# Fitting a minibinder to bacterial nitric oxide dioxygenase

Nitric oxide dioxygenase is a heme enzyme that bacteria use to convert toxic nitric oxide into nitrate. The site considered here is mostly helical, with a hydrophobic interior bordered by polar side chains and short loops.

Target sequence: MAELSAQAQLIVKGTAPLLKEKAAAVTTRMYELMFSNHPEVKPLFVNAPNNQNEILARSIIAYSENIDNLAALDGALDKIAQHHLNTKVKPEHYPIVAEALLQAMVEVLGDVVTDEILNAWKEAYWFLADVLIERENALYQQQAGLKVA

The binder has 73 residues, forming three helices and a short tail.

Starting design: QKYKLKKGSNMTPEEKLENLLDFLEDLYQRKKSGEESDEDAEKDKNEFLDDFKKEYPELESLAAIVMYLYFFQ

This is the structural model for those sequences.
Amino acid sequence: MAELSAQAQLIVKGTAPLLKEKAAAVTTRMYELMFSNHPEVKPLFVNAPNNQNEILARSIIAYSENIDNLAALDGALDKIAQHHLNTKVKPEHYPIVAEALLQAMVEVLGDVVTDEILNAWKEAYWFLADVLIERENALYQQQAGLKVA
Amino acid sequence: QKYKLKKGSNMTPEEKLENLLDFLEDLYQRKKSGEESDEDAEKDKNEFLDDFKKEYPELESLAAIVMYLYFFQ
């Protein structure tokens, strides 16, 4: 997933008000599903806010509106990726979150959330997740390269 | 020792956002070491974010991205 599609951006922007209205319910259900199905990830979320899905929507909107300023994130993204490595975040954790988020949206928001809407939010989630995964892998390889030297 | 918001007319947007990340890492280390309770850490975080948004309103959107990505979903 190299770029977030224009269609996904439009759908996320258009559905963000609905998710904002129900953010606590969606986020609460998402964590219930994750911790029920994957109890091993619970320590990763001890500091998670109760409106994480609203923050995701705001992040996609901010991305869409700040395309000229995204280079400003380069140093921040490296620091974020290092923090995730230090706290033992792994690539297999990202699909666990994606599945729980999408299922929570279906359960809390009901029939308003079509397959088209779910696919747009799935694309948006993975767009941001892949940016982090790419940087996390690069930092991991740098650490391995230092040991070789 | 609490990390403080850096202010300066010569800072780039990247430096401003890295200052936010440096604060977040310092806060994490203080919580991990037991130097700061969860309640005090949350208060410190909210105060720093409020100050950041007041000082750099043009970066509010990018700071939201940073906060989302930092706390792993």
């Amino acid at each position: 997933m190299a770029e977030l599609s224009a269609q996904a951006q439009l759908i996320v922007k258009g559905t963000a008000p609905l998710l904002k209205e129900k953010a606590a319910a969606v986020t609460t259900r998402m964590y219930e599903l994750m911790f029920s199905n994957h109890p091993e990830v619970k320590p990763l979320f001890v500091n998670a806010p109760n409106n994480q899905n609203e923050i995701l929507a705001r992040s996609i909107i901010a991305y869409s509106e700040n395309i000229d300023n995204l280079a400003a994130l380069d140093g921040a993204l490296d620091k974020i990726a290092q923090h995730h490595l230090n706290t033992k975040v792994k690539p297999e954790h990202y699909p666990i979150v994606a599945e729980a988020l999408l299922q929570a949206m279906v359960e809390v928001l009901g029939d308003v959330v079509t397959d088209e809407i779910l696919n747009a939010w799935k694309e948006a989630y993975w767009f941001l997740a892949d940016v982090l995964i790419e940087r996390e892998n690069a930092l991991y390889q740098q650490q391995a390269g230092l040991k070789v030297a | 020792q609490k990390y403080k918001l850096k202010k300066g007319s010569n800072m780039t947007p990247e430096e401003k956002l890295e200052n936010l990340l440096d604060f977040l890492e310092d806060l994490y280390q203080r919580k991990k070491s037991g130097e700061e309770s969860d309640e005090d850490a949350e208060k410190d975080k909210n105060e720093f974010l409020d100050d950041f948004k007041k000082e750099y309103p043009e970066l509010e959107s990018l700071a939201a991205i940073v906060m989302y990505l930092y706390f792993f979903q």

All structures here are computer predictions, and each effect on binding is a judgment drawn from the modelled interface, with nothing measured. Every variant is built on, and compared with, the working design, meaning the best one so far. Changes such as S61L always refer to the binder.

## The third helix and the tail

The first variant is S61L. The binder's Ser61, on its third helix, rests against the target's Ala62. The modelled interaction gets weaker, and the change is dropped. Leucine reaches only the same alanine, while the binder's Leu21 loses touch with the target's Ile80. A greasy side chain may be a poor match so near the target's polar Glu65 and Asn66.

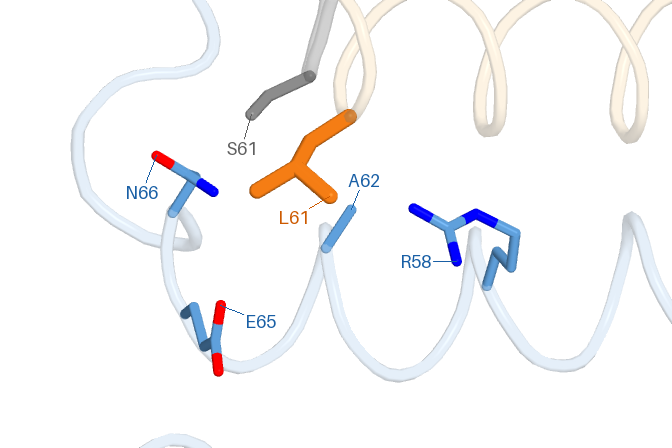
S61L beside the target's Arg58, Ala62, Glu65 and Asn66, with the old side chain in gray, the new one in orange and target residues in blue. The close-ups each come from a single predicted structure, whose polar contacts are dashed; a bond that most other predictions lack is treated as absent in the text.

Next comes E14R/I65Y/L69F. Glu14 touches the target's Ala72, Ile65 nestles among its Ser59, Ala62, Tyr63 and Leu73, and Leu69 meets its Ile80 and Leu132. The predicted effect is negative, so the starting design stays. Arg14 gains a salt bridge to the target's Asp74, and both new rings reach its Leu128, but Tyr65 gives up the target's Ala62 and Tyr63. The rings may crowd the interface, though no single change can be blamed.

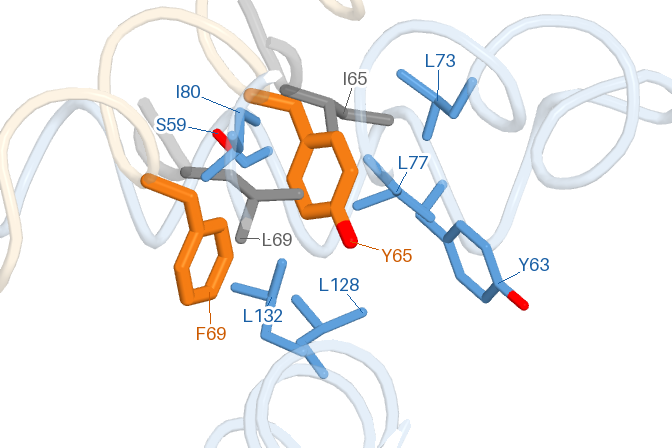
I65Y and L69F among the target's Ser59, Tyr63, Leu73, Leu77, Ile80, Leu128 and Leu132.

Q73I alters the binder's last residue, which touches the target's Val97 and makes a backbone hydrogen bond with its Tyr31. The change is predicted to be tolerated, but without a gain it is not kept. Isoleucine lies against the target's Tyr94 and Tyr125 instead, perhaps trading a polar contact for nonpolar ones of similar value.

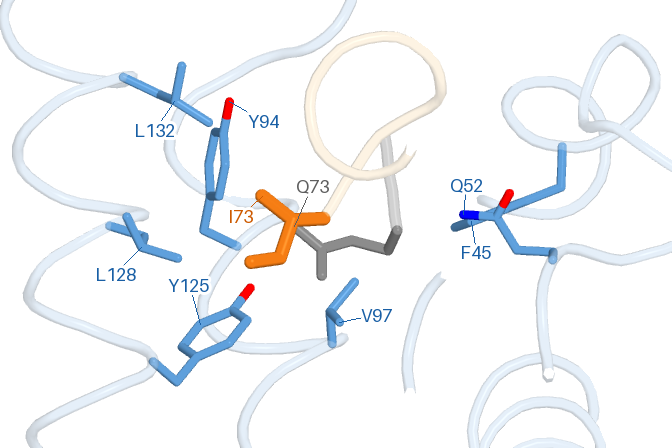
Q73I with the target's Phe45, Tyr94, Val97 and Tyr125.

## Where the first and third helices meet the target

In E25Q/L62N, the original Glu25 grazes the target's His83, and Leu62 leans on its Asn66 and Leu73. The modelled interaction is essentially unchanged, and neither change is adopted. Gln25 stays at the fringe, and Asn62 only brushes the target's Ala72 and Leu73. The leucine's packing may matter little, or a new salt bridge from the binder's Glu18 to the target's Lys79 may compensate.

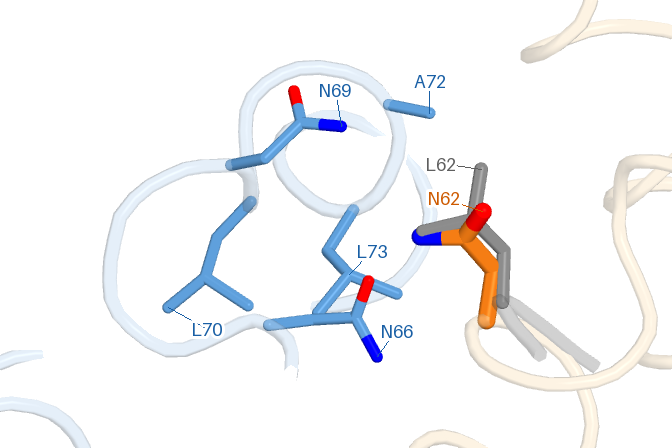
L62N near the target's Asn66, Ala72 and Leu73.

L21N/D22E/I65V involves both helices. Leu21 covers the target's Ala76, Lys79 and Ile80, Asp22 forms a salt bridge with that lysine, and Ile65 sits by the target's Ala62 and Tyr63. The variant is expected to reduce affinity sharply and is discarded. The binder can no longer be placed reliably, so there are no new contacts to interpret. Putting a polar amide against a largely nonpolar patch is one possible cause among the three changes.

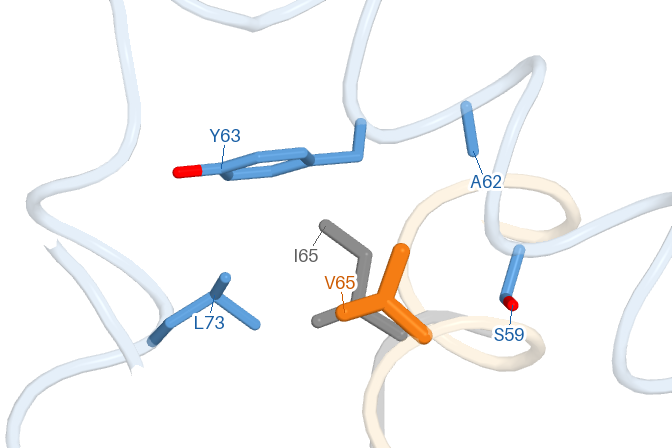
I65V with the target's Ser59, Ala62, Tyr63 and Leu73.

L21A changes that same leucine alone, again where it meets the target's Ala76, Lys79 and Ile80. The modelled interaction gets stronger, and this becomes the working design. Alanine keeps the contacts with Ala76 and Lys79 and gives up Ile80. Meanwhile the binder's Glu14 reaches the target's Gly75, and Asp22 settles against its Lys79. A small nonpolar side chain probably lets the two helices sit more snugly together.

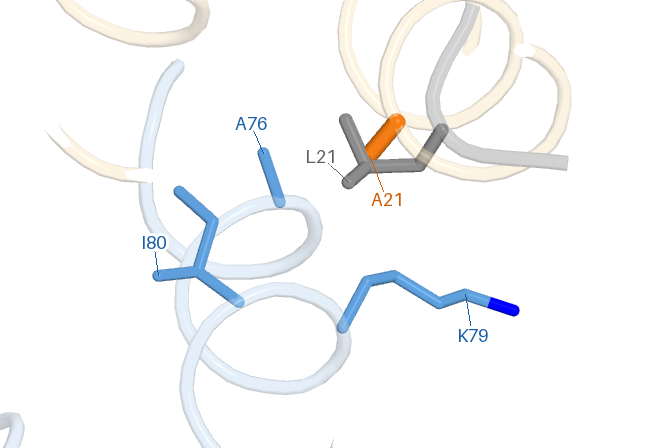
L21A facing the target's Ala76, Lys79 and Ile80.

L17V/E25L changes the positions one turn to either side. Leu17 contacts the target's Ala72 and Leu73, and Glu25 now hydrogen-bonds to its His83. The pair is predicted to be damaging and is left behind. Valine only skims the surface, while Leu25 touches the target's Gln82 and His83 but cannot make the side-chain hydrogen bond. Either loss could matter, as could the binder's Phe72 slipping off the target's Val89 and His93.

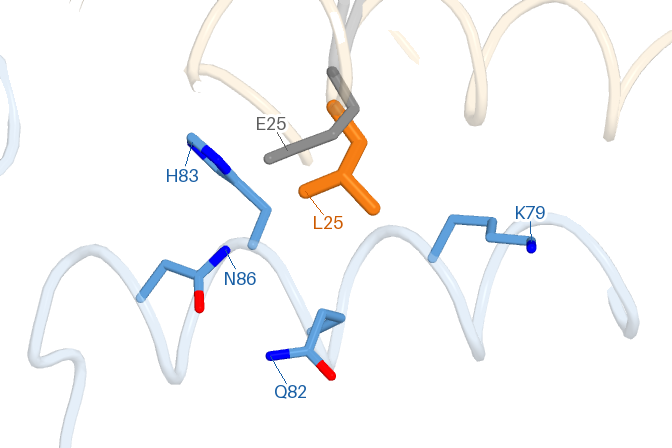
E25L beside the target's Lys79, Gln82, His83 and Asn86.

## Around the target's histidines and hydrophobic pocket

In Y28W/L69S/Q73L, Tyr28 starts against the target's His83 and Thr87, and Gln73 against its Phe45. Leu69 touches the target's Ile80, with a backbone hydrogen bond to its His84. The predicted effect is neutral, and the working design stands. Tryptophan keeps the tyrosine's partners, and Leu73 spreads onto the target's Val89, Tyr94 and Val97. Ser69 retains the backbone bond, which may explain why so small a residue can serve.

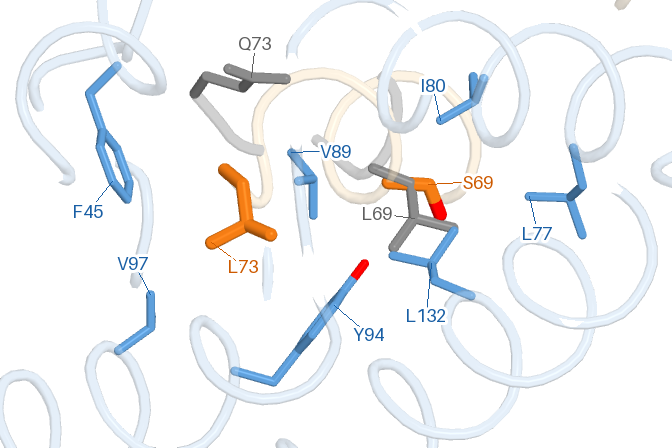
Q73L and L69S with the target's Phe45, Ile80, Val89, Tyr94, Val97 and Leu132.

D22Q/L69A/F72Y replaces the aspartate paired with the target's Lys79, the leucine beside its Ile80, and the phenylalanine enclosed by its His84, Val89, His93 and Val97. The modelled interaction gets much weaker, and the variant is rejected. The whole binder shifts: Gln22 has no lasting partner, and Tyr72 lies outside the pocket, against the target's Ile55. Losing the salt bridge and adding a hydroxyl to an enclosed ring are both plausible causes.

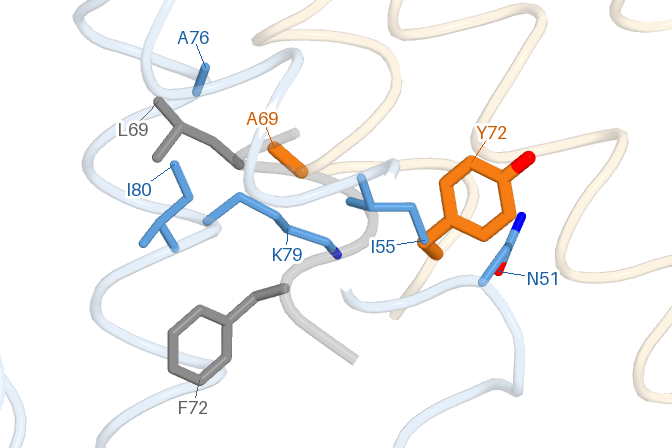
F72Y and L69A near the target's Asn51, Ile55, Ala76, Lys79 and Ile80, with the old binder laid onto the new pose.

L69A/F71Y again replaces the leucine next to the target's Ile80, this time together with Phe71, which rests on the target's Pro49. The combination is predicted to be tolerated, with no gain to carry forward. Both positions keep their partners, including the backbone bond to the target's His84. This suggests that alanine at 69 does not by itself explain the previous result.

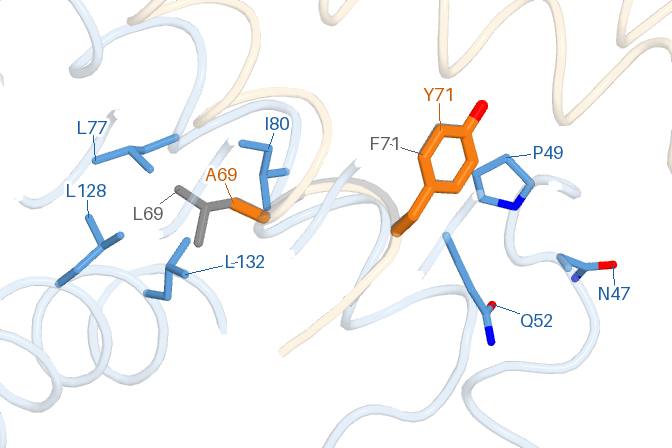
L69A and F71Y with the target's Asn47, Pro49, Ile80, Leu128 and Leu132.

## Along the target's Pro49 loop and Ser59 helix

In S61L/Y68L, Ser61 lightly touches the target's Ala62, Glu65 and Asn66, while Tyr68 lies against its Leu56 and Ser59. The predicted effect is strongly negative, so both are dropped. Leu61 contacts the target's Ala62 and Asn66, and Leu68 keeps the tyrosine's partners. Further along, however, the binder's Tyr70 loses its hydrogen bond to the target's His83, and Phe72 loses part of its pocket. S61L was already unfavorable alone, so the share due to Y68L is unclear.

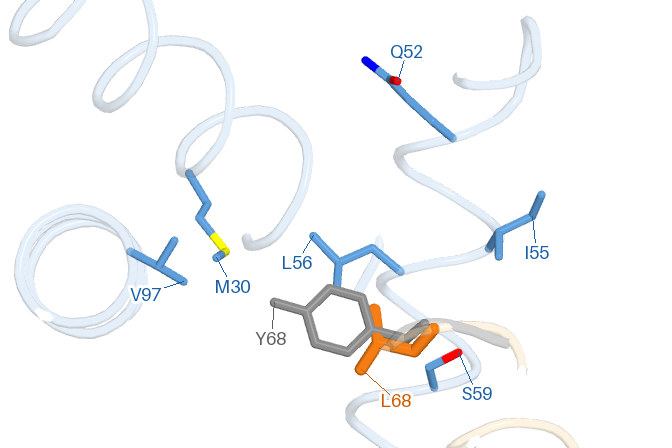
Y68L among the target's Gln52, Ile55, Leu56 and Ser59.

Y68S/F71Y also replaces the tyrosine by the target's Leu56 and Ser59, along with the phenylalanine on its Pro49. It is expected to enhance affinity, and both changes join the working design. Ser68 makes only light contact, while Tyr71 extends to the target's Ala48. The binder's second helix also engages that loop, with Glu42 on the target's Asn50 and Lys45 on its Pro49. Less bulk at 68 may allow a closer approach, although neither change is tested alone.

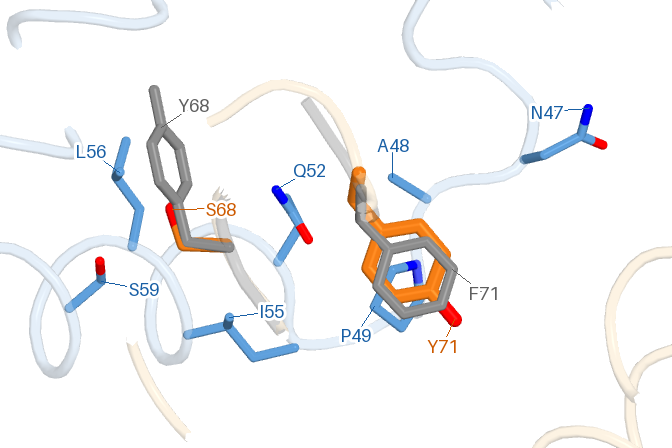
Y68S and F71Y with the target's Ala48, Pro49, Ile55, Leu56 and Ser59.

## The core and its surrounding rim

E25Q/L69R changes the glutamate bonded to the target's His83 and the leucine against its Ile80. The pair is predicted to be severely damaging, and it is not retained. No dependable bound arrangement emerges. Since E25Q appeared earlier in a neutral variant, arginine is the likelier cause, as it would push a long, charged side chain into hydrophobic surroundings.

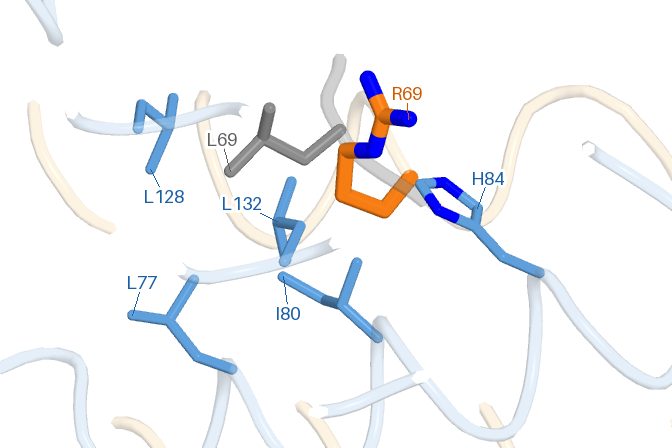
L69R with the target's Leu77, Ile80, His84, Leu128 and Leu132.

In P13F/Y28Q/F72W, Pro13 just reaches the target's Ala72, and Tyr28 contacts its Asn47, His83 and Thr87. Phe72 fills the pocket lined by the target's Leu44, Phe45, His84, Val89, His93, Tyr94 and Val97. The modelled interaction weakens greatly, and the variant is set aside. Phe13 remains peripheral, Gln28 loses the threonine, and Trp72 keeps only Val97 from the pocket. Tryptophan is probably too large to seat there, though the other changes may contribute.

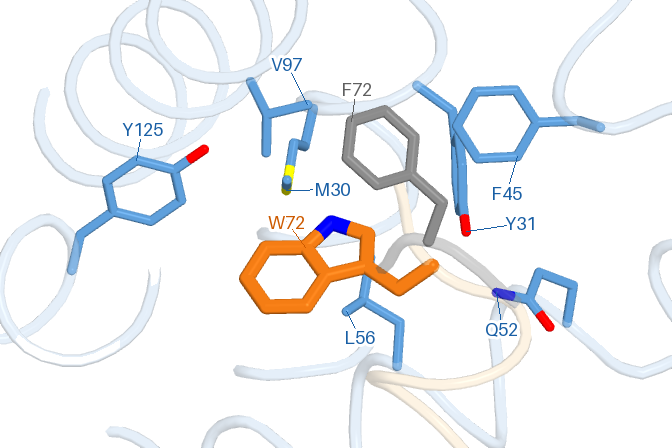
F72W near the target's Tyr31, Phe45, Leu56, Val97 and Tyr125.

E14K/K45R/S61E alters charged and polar positions. Glu14 hydrogen-bonds to the backbone of the target's Gly75 but sits near its negative Asp74. Lys45 touches the target's Pro49, and Ser61 meets its Ala62 and bonds to its Asn66. The predicted effect is positive, and all three changes are carried forward. Lys14 stays against Gly75, losing the hydrogen bond but also the like-charge pairing. Arg45 and Glu61 preserve the earlier contacts, although Glu61 is close to the target's Glu65. Relief of repulsion at 14 may help, but this is uncertain, since arginine there was part of a variant predicted to be weaker.

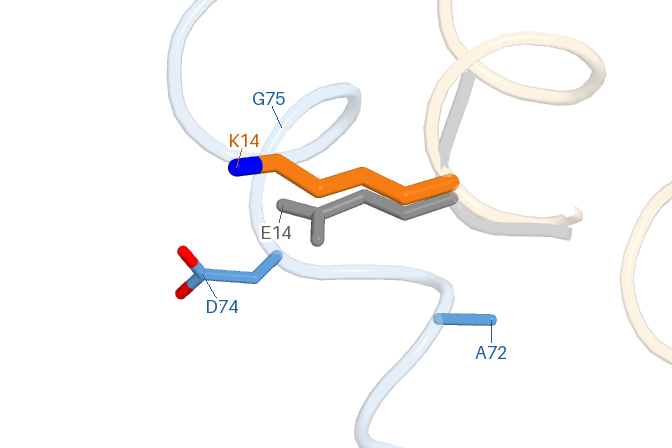
E14K beside the target's Ala72, Asp74 and Gly75.

L62F replaces the leucine lying against the target's Asn66 and Leu73. Predicted affinity stays about level, so leucine remains. The ring finds the same partners and nothing more. Together with the earlier asparagine, this suggests an undemanding position.

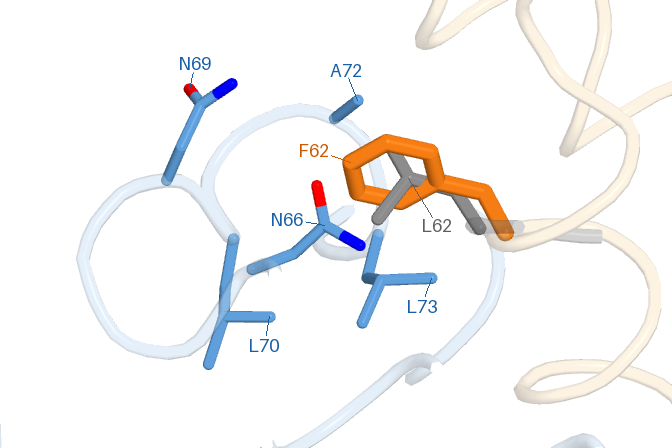
L62F with the target's Asn66, Ala72 and Leu73.

In K31R/Y70F, Lys31 starts in slight contact with the target's Asn47, while Tyr70 lies on its Ile80 and His83 and hydrogen-bonds to the histidine. The predicted effect is neutral, and the working design is unchanged. Phe70 keeps the packing without the bond, and Arg31 gains a bond to the backbone of the target's Asn47. The two may offset each other, or the hydroxyl may simply contribute little.

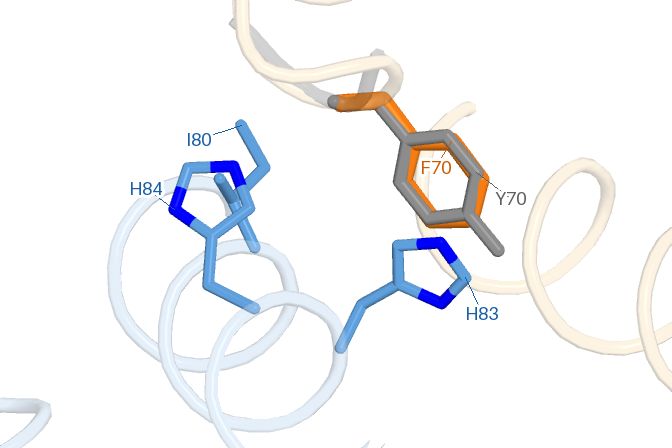
Y70F against the target's Ile80, His83 and His84.

## The assembled interface

The best design overall carries E14K/L21A/K45R/S61E/Y68S/F71Y. Its interface is modelled with confidence, and its predicted interaction is much stronger than that of the starting design. In this model, the binder's Ser68 hydrogen-bonds to the target's Ser59.

Final design: QKYKLKKGSNMTPKEKLENLADFLEDLYQRKKSGEESDEDAEKDRNEFLDDFKKEYPELEELAAIVMSLYYFQ

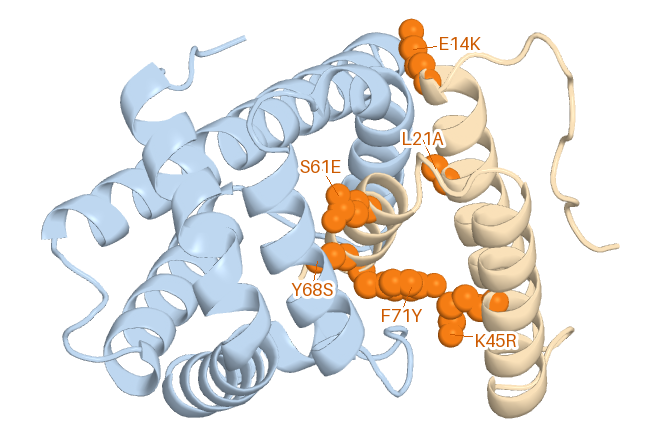
The whole final complex, with the target in pale blue, the binder in pale orange and side chains that differ from the start as orange spheres.

The predictions favor an interface anchored by the binder's third helix and tail: phenylalanine at 72 in the pocket around the target's Phe45, Tyr94 and Val97, an aromatic ring at 70 against its Ile80 and His83, and isoleucine at 65 by its Ala62 and Tyr63. Position 69 suits leucine or a smaller uncharged residue that preserves the backbone bond to the target's His84. Serine at 68 paired with tyrosine at 71 is favored near the target's Ser59 and Pro49.

On the first helix, the clearest preference is for alanine at 21. The best model surrounds it with Leu17, with Asp22 paired to the target's Lys79, and with Glu25 bonded to its His83. At the rim, the predictions favor Lys14, Arg45 and Glu61 as a set, while positions 62 and 73 appear permissive.

The predictions argue against leucine at 61. On the less certain evidence of combined changes, they also discourage arginine at 69, added rings at 65 and 69, asparagine at 21, and tyrosine or tryptophan at 72.